Target sequence: MAQFLWIDWNQAKLAMHHLSTDEVEFAWEHRRDVAEWDEPEPGVESYGRVPNGRWVKIIWRHNGLGDEDLVFVITAYHVPVPPGRINH

Starting binder sequence: NEIKKLIKIVEKMEKEAEKEQEKIVAKFDEFDFDGAGSPSFESIEKELYEVEIADDRLYRLLVKLRKLLQ

Predicted structure:
């Protein structure tokens, strides 16, 4: 079970997209990672479903503000069915 | 002193980036996944991506600057 770093900045991002932290944590725990990069800044692109079944894209990174194994969600938002790797 | 002044400048820039994001996010609210003549979802994503990256960089800079005051 992962620990998440939620601060005003990333909570505002979720609120902008009408998502709660609980919804995003659920989608993250059941996610599929589709891309990872170090440039220009570290990030992981993942897709998961929130409890109501809608797909969300999650952009996140490890070690956001210092602690090991913390998940820092940069942003998340609802998407259509993701391309390619997920047929359902 | 000088670090505090820089923090205020970067905070203002970050807030402006947030306002720009709100405008783009409103396009997601209008998006009809069934295709009602709006711009493609990918074009809205690309527009949002540019601003979100800039905002993330500003925020990460704020974190570093605030650590210097500790």
């Amino acid at each position: 079970m992962a620990q998440f770093l939620w601060i005003d900045w990333n909570q505002a991002k979720l609120a902008m997209h009408h998502l709660s932290t609980d919804e995003v944590e659920f989608a993250w725990e059941h996610r599929r990672d589709v891309a990872e990069w170090d440039e220009p800044e570290p990030g992981v692109e993942s897709y998961g479903r929130v409890p109501n079944g809608r797909w969300v894209k999650i952009i996140w990174r490890h070690n956001g503000l210092g602690d090991e194994d913390l998940v820092f969600v940069i942003t998340a938002y609802h998407v259509p069915v993701p391309p390619g790797r997920i047929n359902h | 002193n000088e670090i505090k002044k820089l923090i205020k400048i970067v905070e203002k820039m970050e807030k402006e980036a947030e306002k720009e994001q709100e405008k783009i996010v409103a396009k997601f609210d209008e998006f009809d996944f069934d295709g009602a003549g709006s711009p493609s979802f990918e074009s809205i994503e690309k527009e949002l991506y540019e601003v979100e990256i800039a905002d993330d960089r500003l925020y990460r800079l704020l974190v570093k600057l605030r650590k210097l005051l500790q």

The target is a DUF4258 domain-containing protein from Gemmataceae, or possibly one domain of it. The site includes a helix bearing Trp9, Lys13, Met16 and His17, strands bearing Lys57, Arg61, Thr75 and Tyr77, and nearby loops. Facing it is a 70-residue minibinder with two helices joined by a loop.

Each step makes one mutation in the best design so far and is compared with that design. All structures and outcomes here are predicted by computer, and none has been checked by experiment.

## Step 1: D55G

Q: What happens when Asp55, in the binder's second helix, becomes glycine?

A: D55G is predicted to be damaging. Asp55 hydrogen-bonds to and rests against target Trp9, and forms a salt bridge with target Lys13. With glycine, the complex cannot be modelled reliably. Removing the side chain and loosening the helix may both contribute. Asp55 stays.

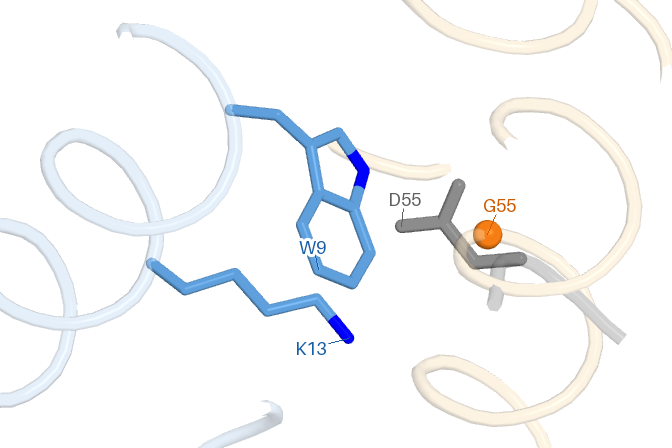
D55G beside target Trp9 and Lys13, with the old side chain in gray, the new residue in orange and target residues in blue. In every panel, a dashed line is a polar contact in that particular model; the description keeps to bonds found in a majority of the models.

## Step 2: D56H

Q: How does histidine fare in place of the binder's neighboring Asp56?

A: D56H is predicted to strengthen binding. Asp56 lies against target Trp9 and Ile74 and pairs with target Arg61. His56 keeps that packing and trades the salt bridge for a hydrogen bond and close contact with Arg61. A polar ring plausibly suits this partly hydrophobic, partly charged patch. Elsewhere, binder Leu48 replaces Phe28 against target His17, and binder Arg57 reaches target Glu41. D56H is carried forward.

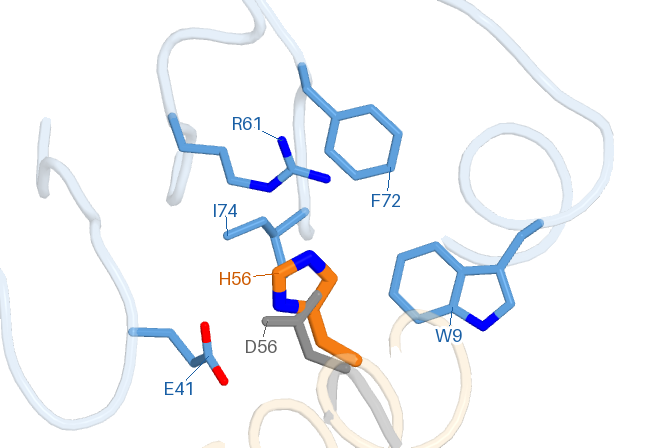
D56H with target Trp9, Glu41, Arg61, Phe72 and Ile74.

## Step 3: E22Y

Q: What does tyrosine do at position 22, in the binder's first helix?

A: E22Y is predicted to be tolerated, with little change. Tyrosine touches target Met16 just as glutamate does, so the ring finds no new partner, while binder Leu48 loses contact with target His17. Glu22 stays.

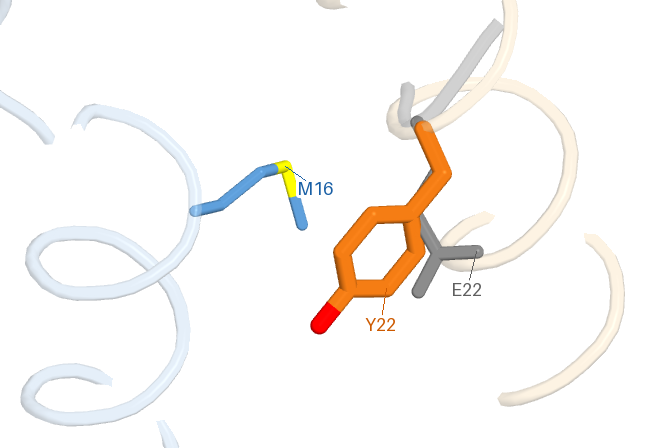
E22Y next to target Met16.

## Step 4: H56R

Q: What if binder His56 becomes arginine?

A: The predicted effect of H56R is negative. Histidine nestles among target Trp9, Arg61 and Ile74, whereas arginine yields no dependable model of the complex. A long, positive side chain may be hard to accommodate beside the positive Arg61. His56 is retained.

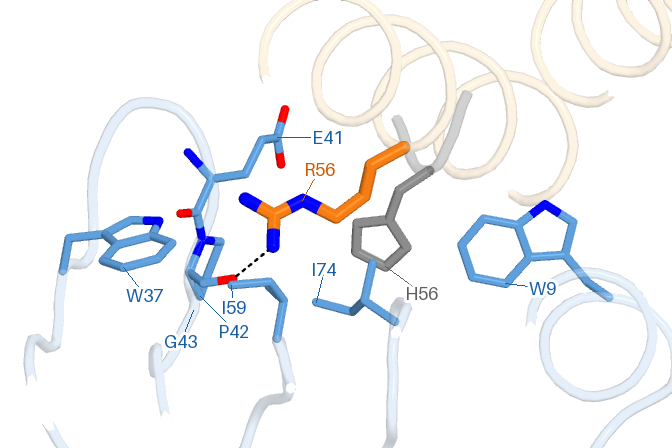
H56R with target residues including Trp9, Trp37, Glu41, Ile59 and Ile74.

## Step 5: Y49H

Q: How does the binder's second helix respond when Tyr49 becomes histidine?

A: Y49H is a predicted gain. Tyr49 only grazes target Trp37. His49 also lies near target Lys57, Ile59 and Tyr77, though all its contacts are faint, and binder Asp55 loses its hydrogen bond to target Trp9. The smaller ring may fit better here, but the contacts do not clearly explain the result. Y49H joins the best design so far.

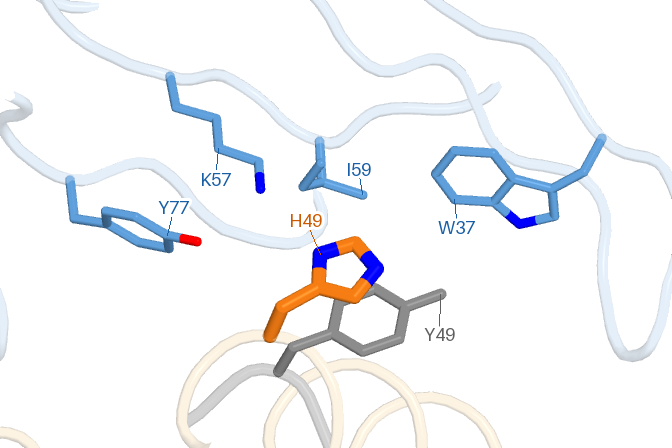
Y49H with target Trp37, Lys57, Ile59 and Tyr77.

## Step 6: R57H

Q: What comes of replacing Arg57, in the same binder helix, with histidine?

A: R57H is predicted to stabilize the complex. Arginine rests on target Pro40 and Glu41, and histidine only on Pro40. Meanwhile, binder Ile53 comes against target Trp37 and binder His56 against Glu41, although binder Phe41 leaves target Val79. The compact ring may let its neighbors settle closer to the target. R57H is kept.

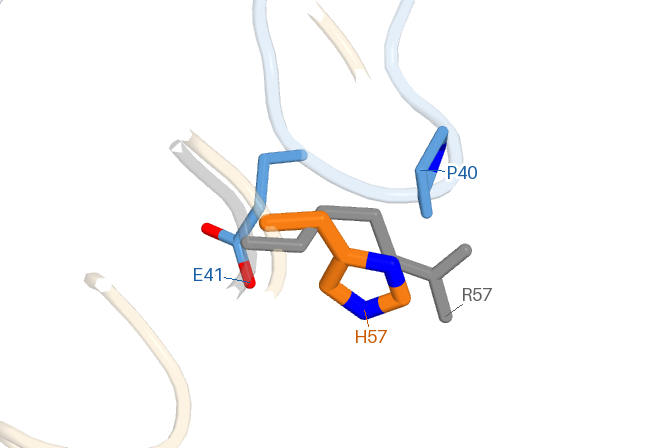
R57H beside target Pro40 and Glu41.

## Step 7: E52D

Q: What happens if Glu52, midway along the binder's second helix, is shortened to aspartate?

A: E52D is predicted to weaken binding. Both acids hydrogen-bond to target His17 and Thr75 and sit against Thr75, so the visible differences lie elsewhere. Binder Ile53 and His56 lose their packing with target Trp37 and Glu41, while binder Phe41 and Asp55 gain packing with target Val79 and Trp9. Reaching the same partners with a shorter side chain may shift the helix. Glu52 stays.

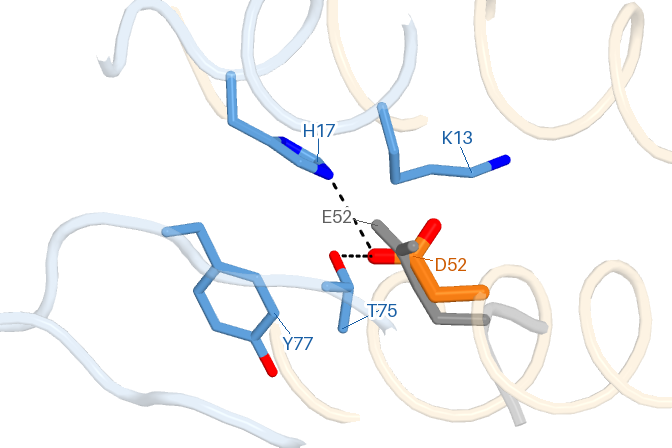
E52D with target Lys13, His17, Thr75 and Tyr77.

## Step 8: Y59F

Q: What is the effect of removing the hydroxyl from Tyr59, late in the binder's second helix?

A: Y59F is predicted to be neutral. Phenylalanine covers target Ile7 and Trp9 as tyrosine does, which suggests that the ring supplies the useful contact with this hydrophobic patch. With no clear gain, Tyr59 remains.

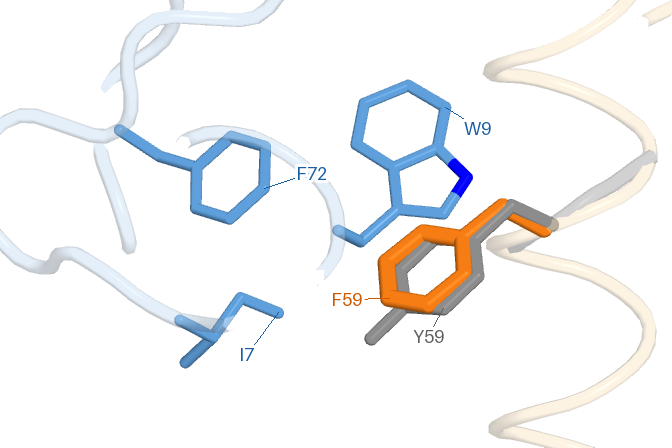
Y59F with target Ile7, Trp9 and Phe72.

## Step 9: F28Y

Q: What about adding a hydroxyl to Phe28, late in the binder's first helix?

A: F28Y is predicted to be strongly damaging. Tyrosine keeps phenylalanine's contact with target Tyr77 and adds a hydrogen bond to the backbone of target His78. Binder Glu18 also gains a salt bridge with target Lys13. However, binder His56 loses its hold on target Glu41 and Arg61. Accommodating the hydroxyl may tilt the binder, at the expense of a distant part of the interface. Phe28 is retained.

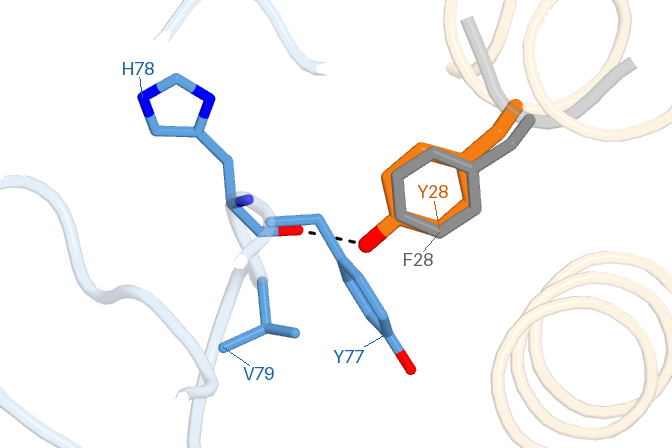
F28Y with target Tyr77, His78 and Val79.

## Step 10: E22V

Q: How does valine fare in place of binder Glu22?

A: E22V leaves predicted binding about the same. Glu22 now only brushes target Met16, and valine makes no lasting contact with the target. Together with the tyrosine result, this suggests a peripheral position. Glu22 stays.

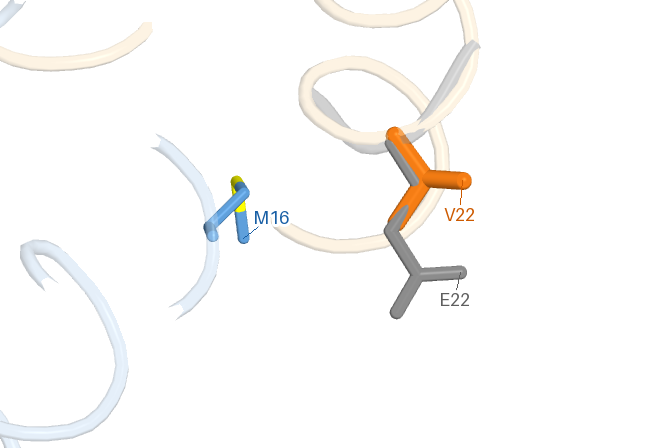
E22V near target Met16.

## Step 11: H49D

Q: What happens when binder His49 becomes aspartate?

A: H49D is predicted to destabilize the complex. In the best design so far, His49 hydrogen-bonds to target Lys57 and leans on target Ile59. Aspartate forms a salt bridge with Lys57 and a hydrogen bond to target Tyr77, but leaves Ile59. Binder Glu45 loses its own hydrogen bond to Tyr77, and binder Ile53 leaves target Trp37. Despite some new packing elsewhere, the acid seems to compete with Glu45 for partners. His49 is kept.

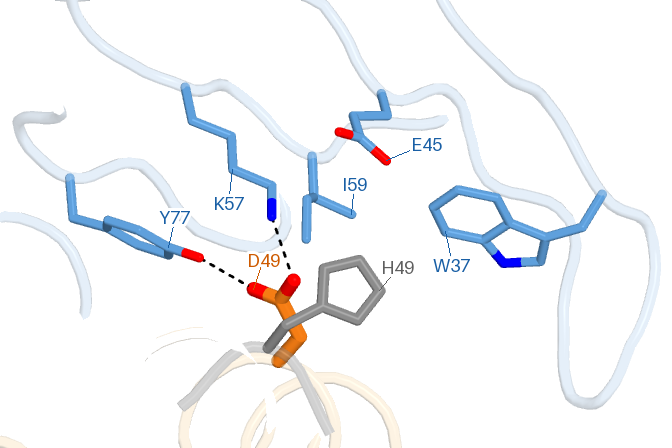
H49D with target Trp37, Glu45, Lys57, Ile59 and Tyr77.

## Step 12: E52G

Q: What does glycine do in place of binder Glu52?

A: E52G brings a large predicted loss. Glycine cannot make glutamate's hydrogen bonds to target His17 and Thr75, and no trustworthy binding arrangement emerges. Glu52 looks like a central anchor, though glycine may also unsettle the helix. The mutation is dropped.

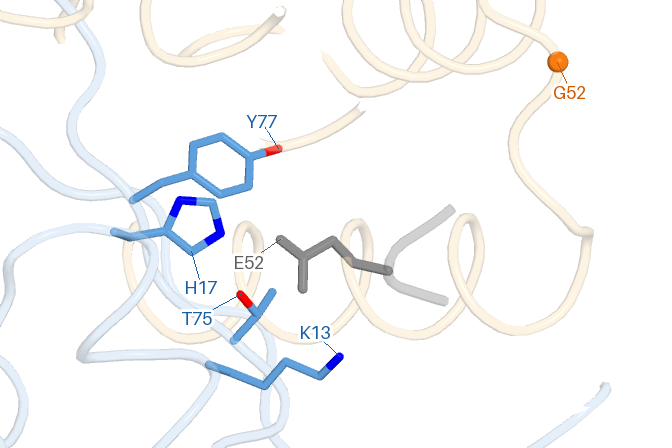
E52G laid onto the earlier design's pose, with target Lys13, His17, Thr75 and Tyr77.

## Step 13: D55L

Q: What if binder Asp55 becomes leucine?

A: D55L is predicted to be tolerated, with no clear gain. Leucine gives up the salt bridge to target Lys13 and only skims that residue and target Trp9. Binder Glu52 takes over the pairing with Lys13, while binder Gln21 loses contact with it. Asp55's charge therefore seems replaceable, and the glycine result may owe more to helix flexibility. Asp55 stays.

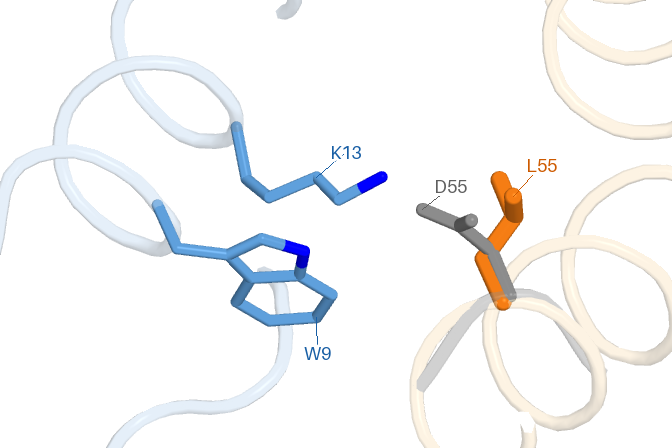
D55L beside target Trp9 and Lys13.

## Step 14: F33H

Q: How does histidine fare at Phe33, in the binder's connecting loop?

A: F33H makes little predicted difference. Phenylalanine touches target His78 and Pro80, while histidine keeps only His78. This ring's contact with Pro80 appears dispensable, perhaps because binder Phe41 also covers the proline. Phe33 remains.

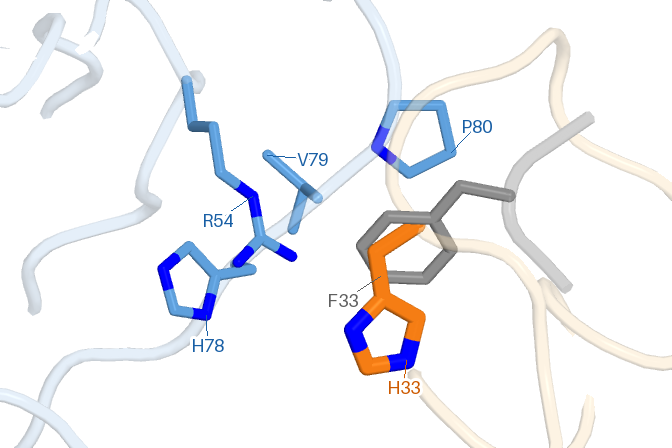
F33H with target Arg54, His78, Val79 and Pro80.

## Step 15: F28Q

Q: What happens when binder Phe28 becomes glutamine?

A: For F28Q, the predicted effect is negative. Glutamine loses the ring's contact with target Tyr77 and merely grazes target His78. Binder Asp29 also loses its hydrogen bond to target His18, and binder Gln21 its packing with target Lys13. Given the tyrosine result, a purely nonpolar ring seems to seat the first helix best. Phe28 stays.

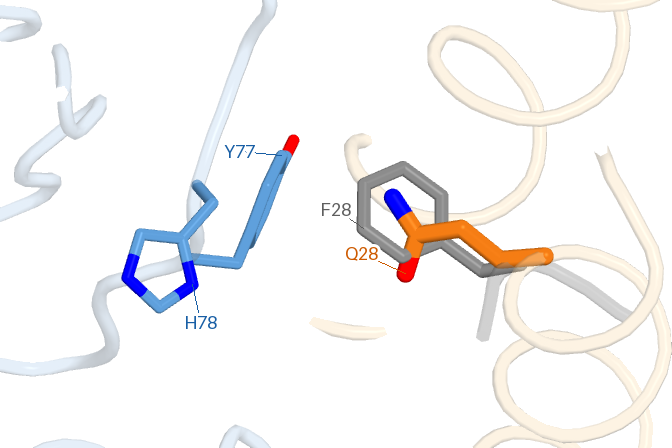
F28Q beside target Tyr77 and His78.

## Step 16: R60L

Q: What does leucine do in place of Arg60, late in the binder's second helix?

A: R60L is predicted to weaken binding greatly. Arg60 forms a salt bridge with target Glu41, despite lying near the like-charged target Arg61. Leucine touches Glu41 and target Leu65 but cannot pair with the acid. Some new hydrophobic contacts form, while binder His49, Ile53 and His56 lose interactions with target Lys57, Trp37 and Glu41, respectively. The salt bridge probably helps position the whole helix. Arg60 is retained.

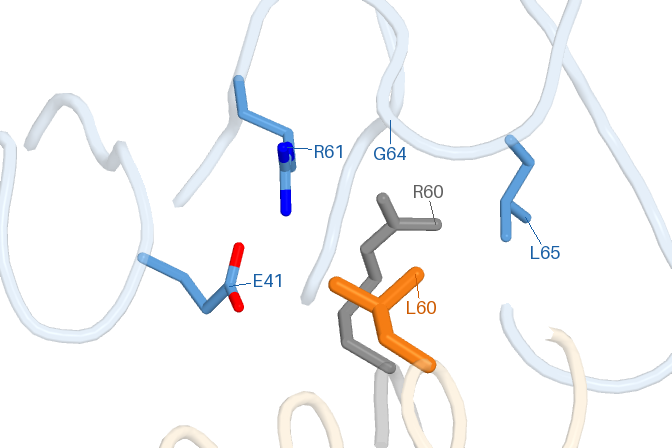
R60L with target Glu41, Arg61, Gly64 and Leu65.

## Step 17: H49E

Q: How does glutamate fare in place of binder His49?

A: H49E is predicted to be severely damaging. Glutamate turns the hydrogen bond with target Lys57 into a salt bridge, but loses contact with target Ile59 and approaches the target's own Glu45. Repulsion between these acids may explain why it fares worse than the shorter aspartate. Farther along, binder Lys64 loses its salt bridge to target Glu41, while binder His57 gains a hydrogen bond there. His49 stays.

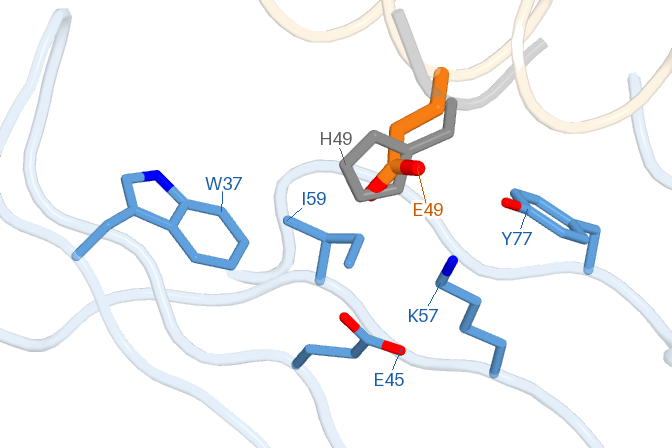
H49E with target Trp37, Glu45, Lys57, Ile59 and Tyr77.

## What this target wants

The best design overall combines Y49H, D56H and R57H. It is predicted to bind far better than the start, with a confidently modelled interface.

Final binder sequence: NEIKKLIKIVEKMEKEAEKEQEKIVAKFDEFDFDGAGSPSFESIEKELHEVEIADHHLYRLLVKLRKLLQ

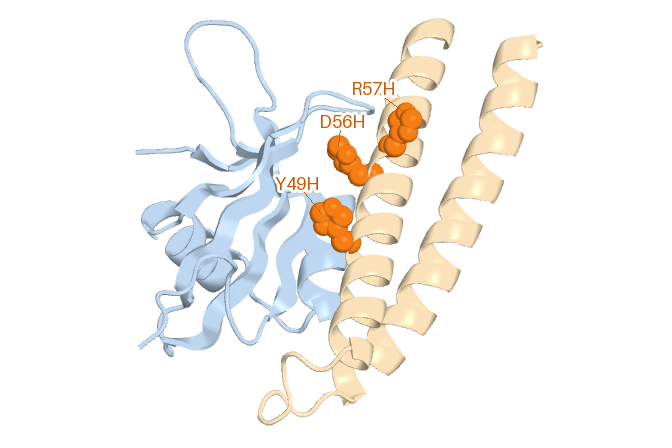
The final complex, with the target in pale blue, the binder in pale orange and side chains that differ from the start as orange spheres.

The predictions favor an interface carried mainly by the binder's second helix. Glu52 needs its full reach to target His17 and Thr75, and Arg60 supplies a positive partner for target Glu41. Among the residues tried, histidine does best at binder position 49 (by target Lys57 and Ile59), position 56 (by target Trp9, Arg61 and Ile74) and position 57 (by target Pro40). On the first helix, the favored choice is Phe28 against target Tyr77.

Binder positions 22 and 33 look more forgiving, position 55 accepts leucine, and position 59 accepts phenylalanine or tyrosine. The predictions argue against glycine at 52 or 55, aspartate at 52, acids at 49, arginine at 56, leucine at 60 and polar groups at 28. They also favor judging a new hydrogen bond or salt bridge by what happens to the rest of the interface, since a local gain can come with losses elsewhere.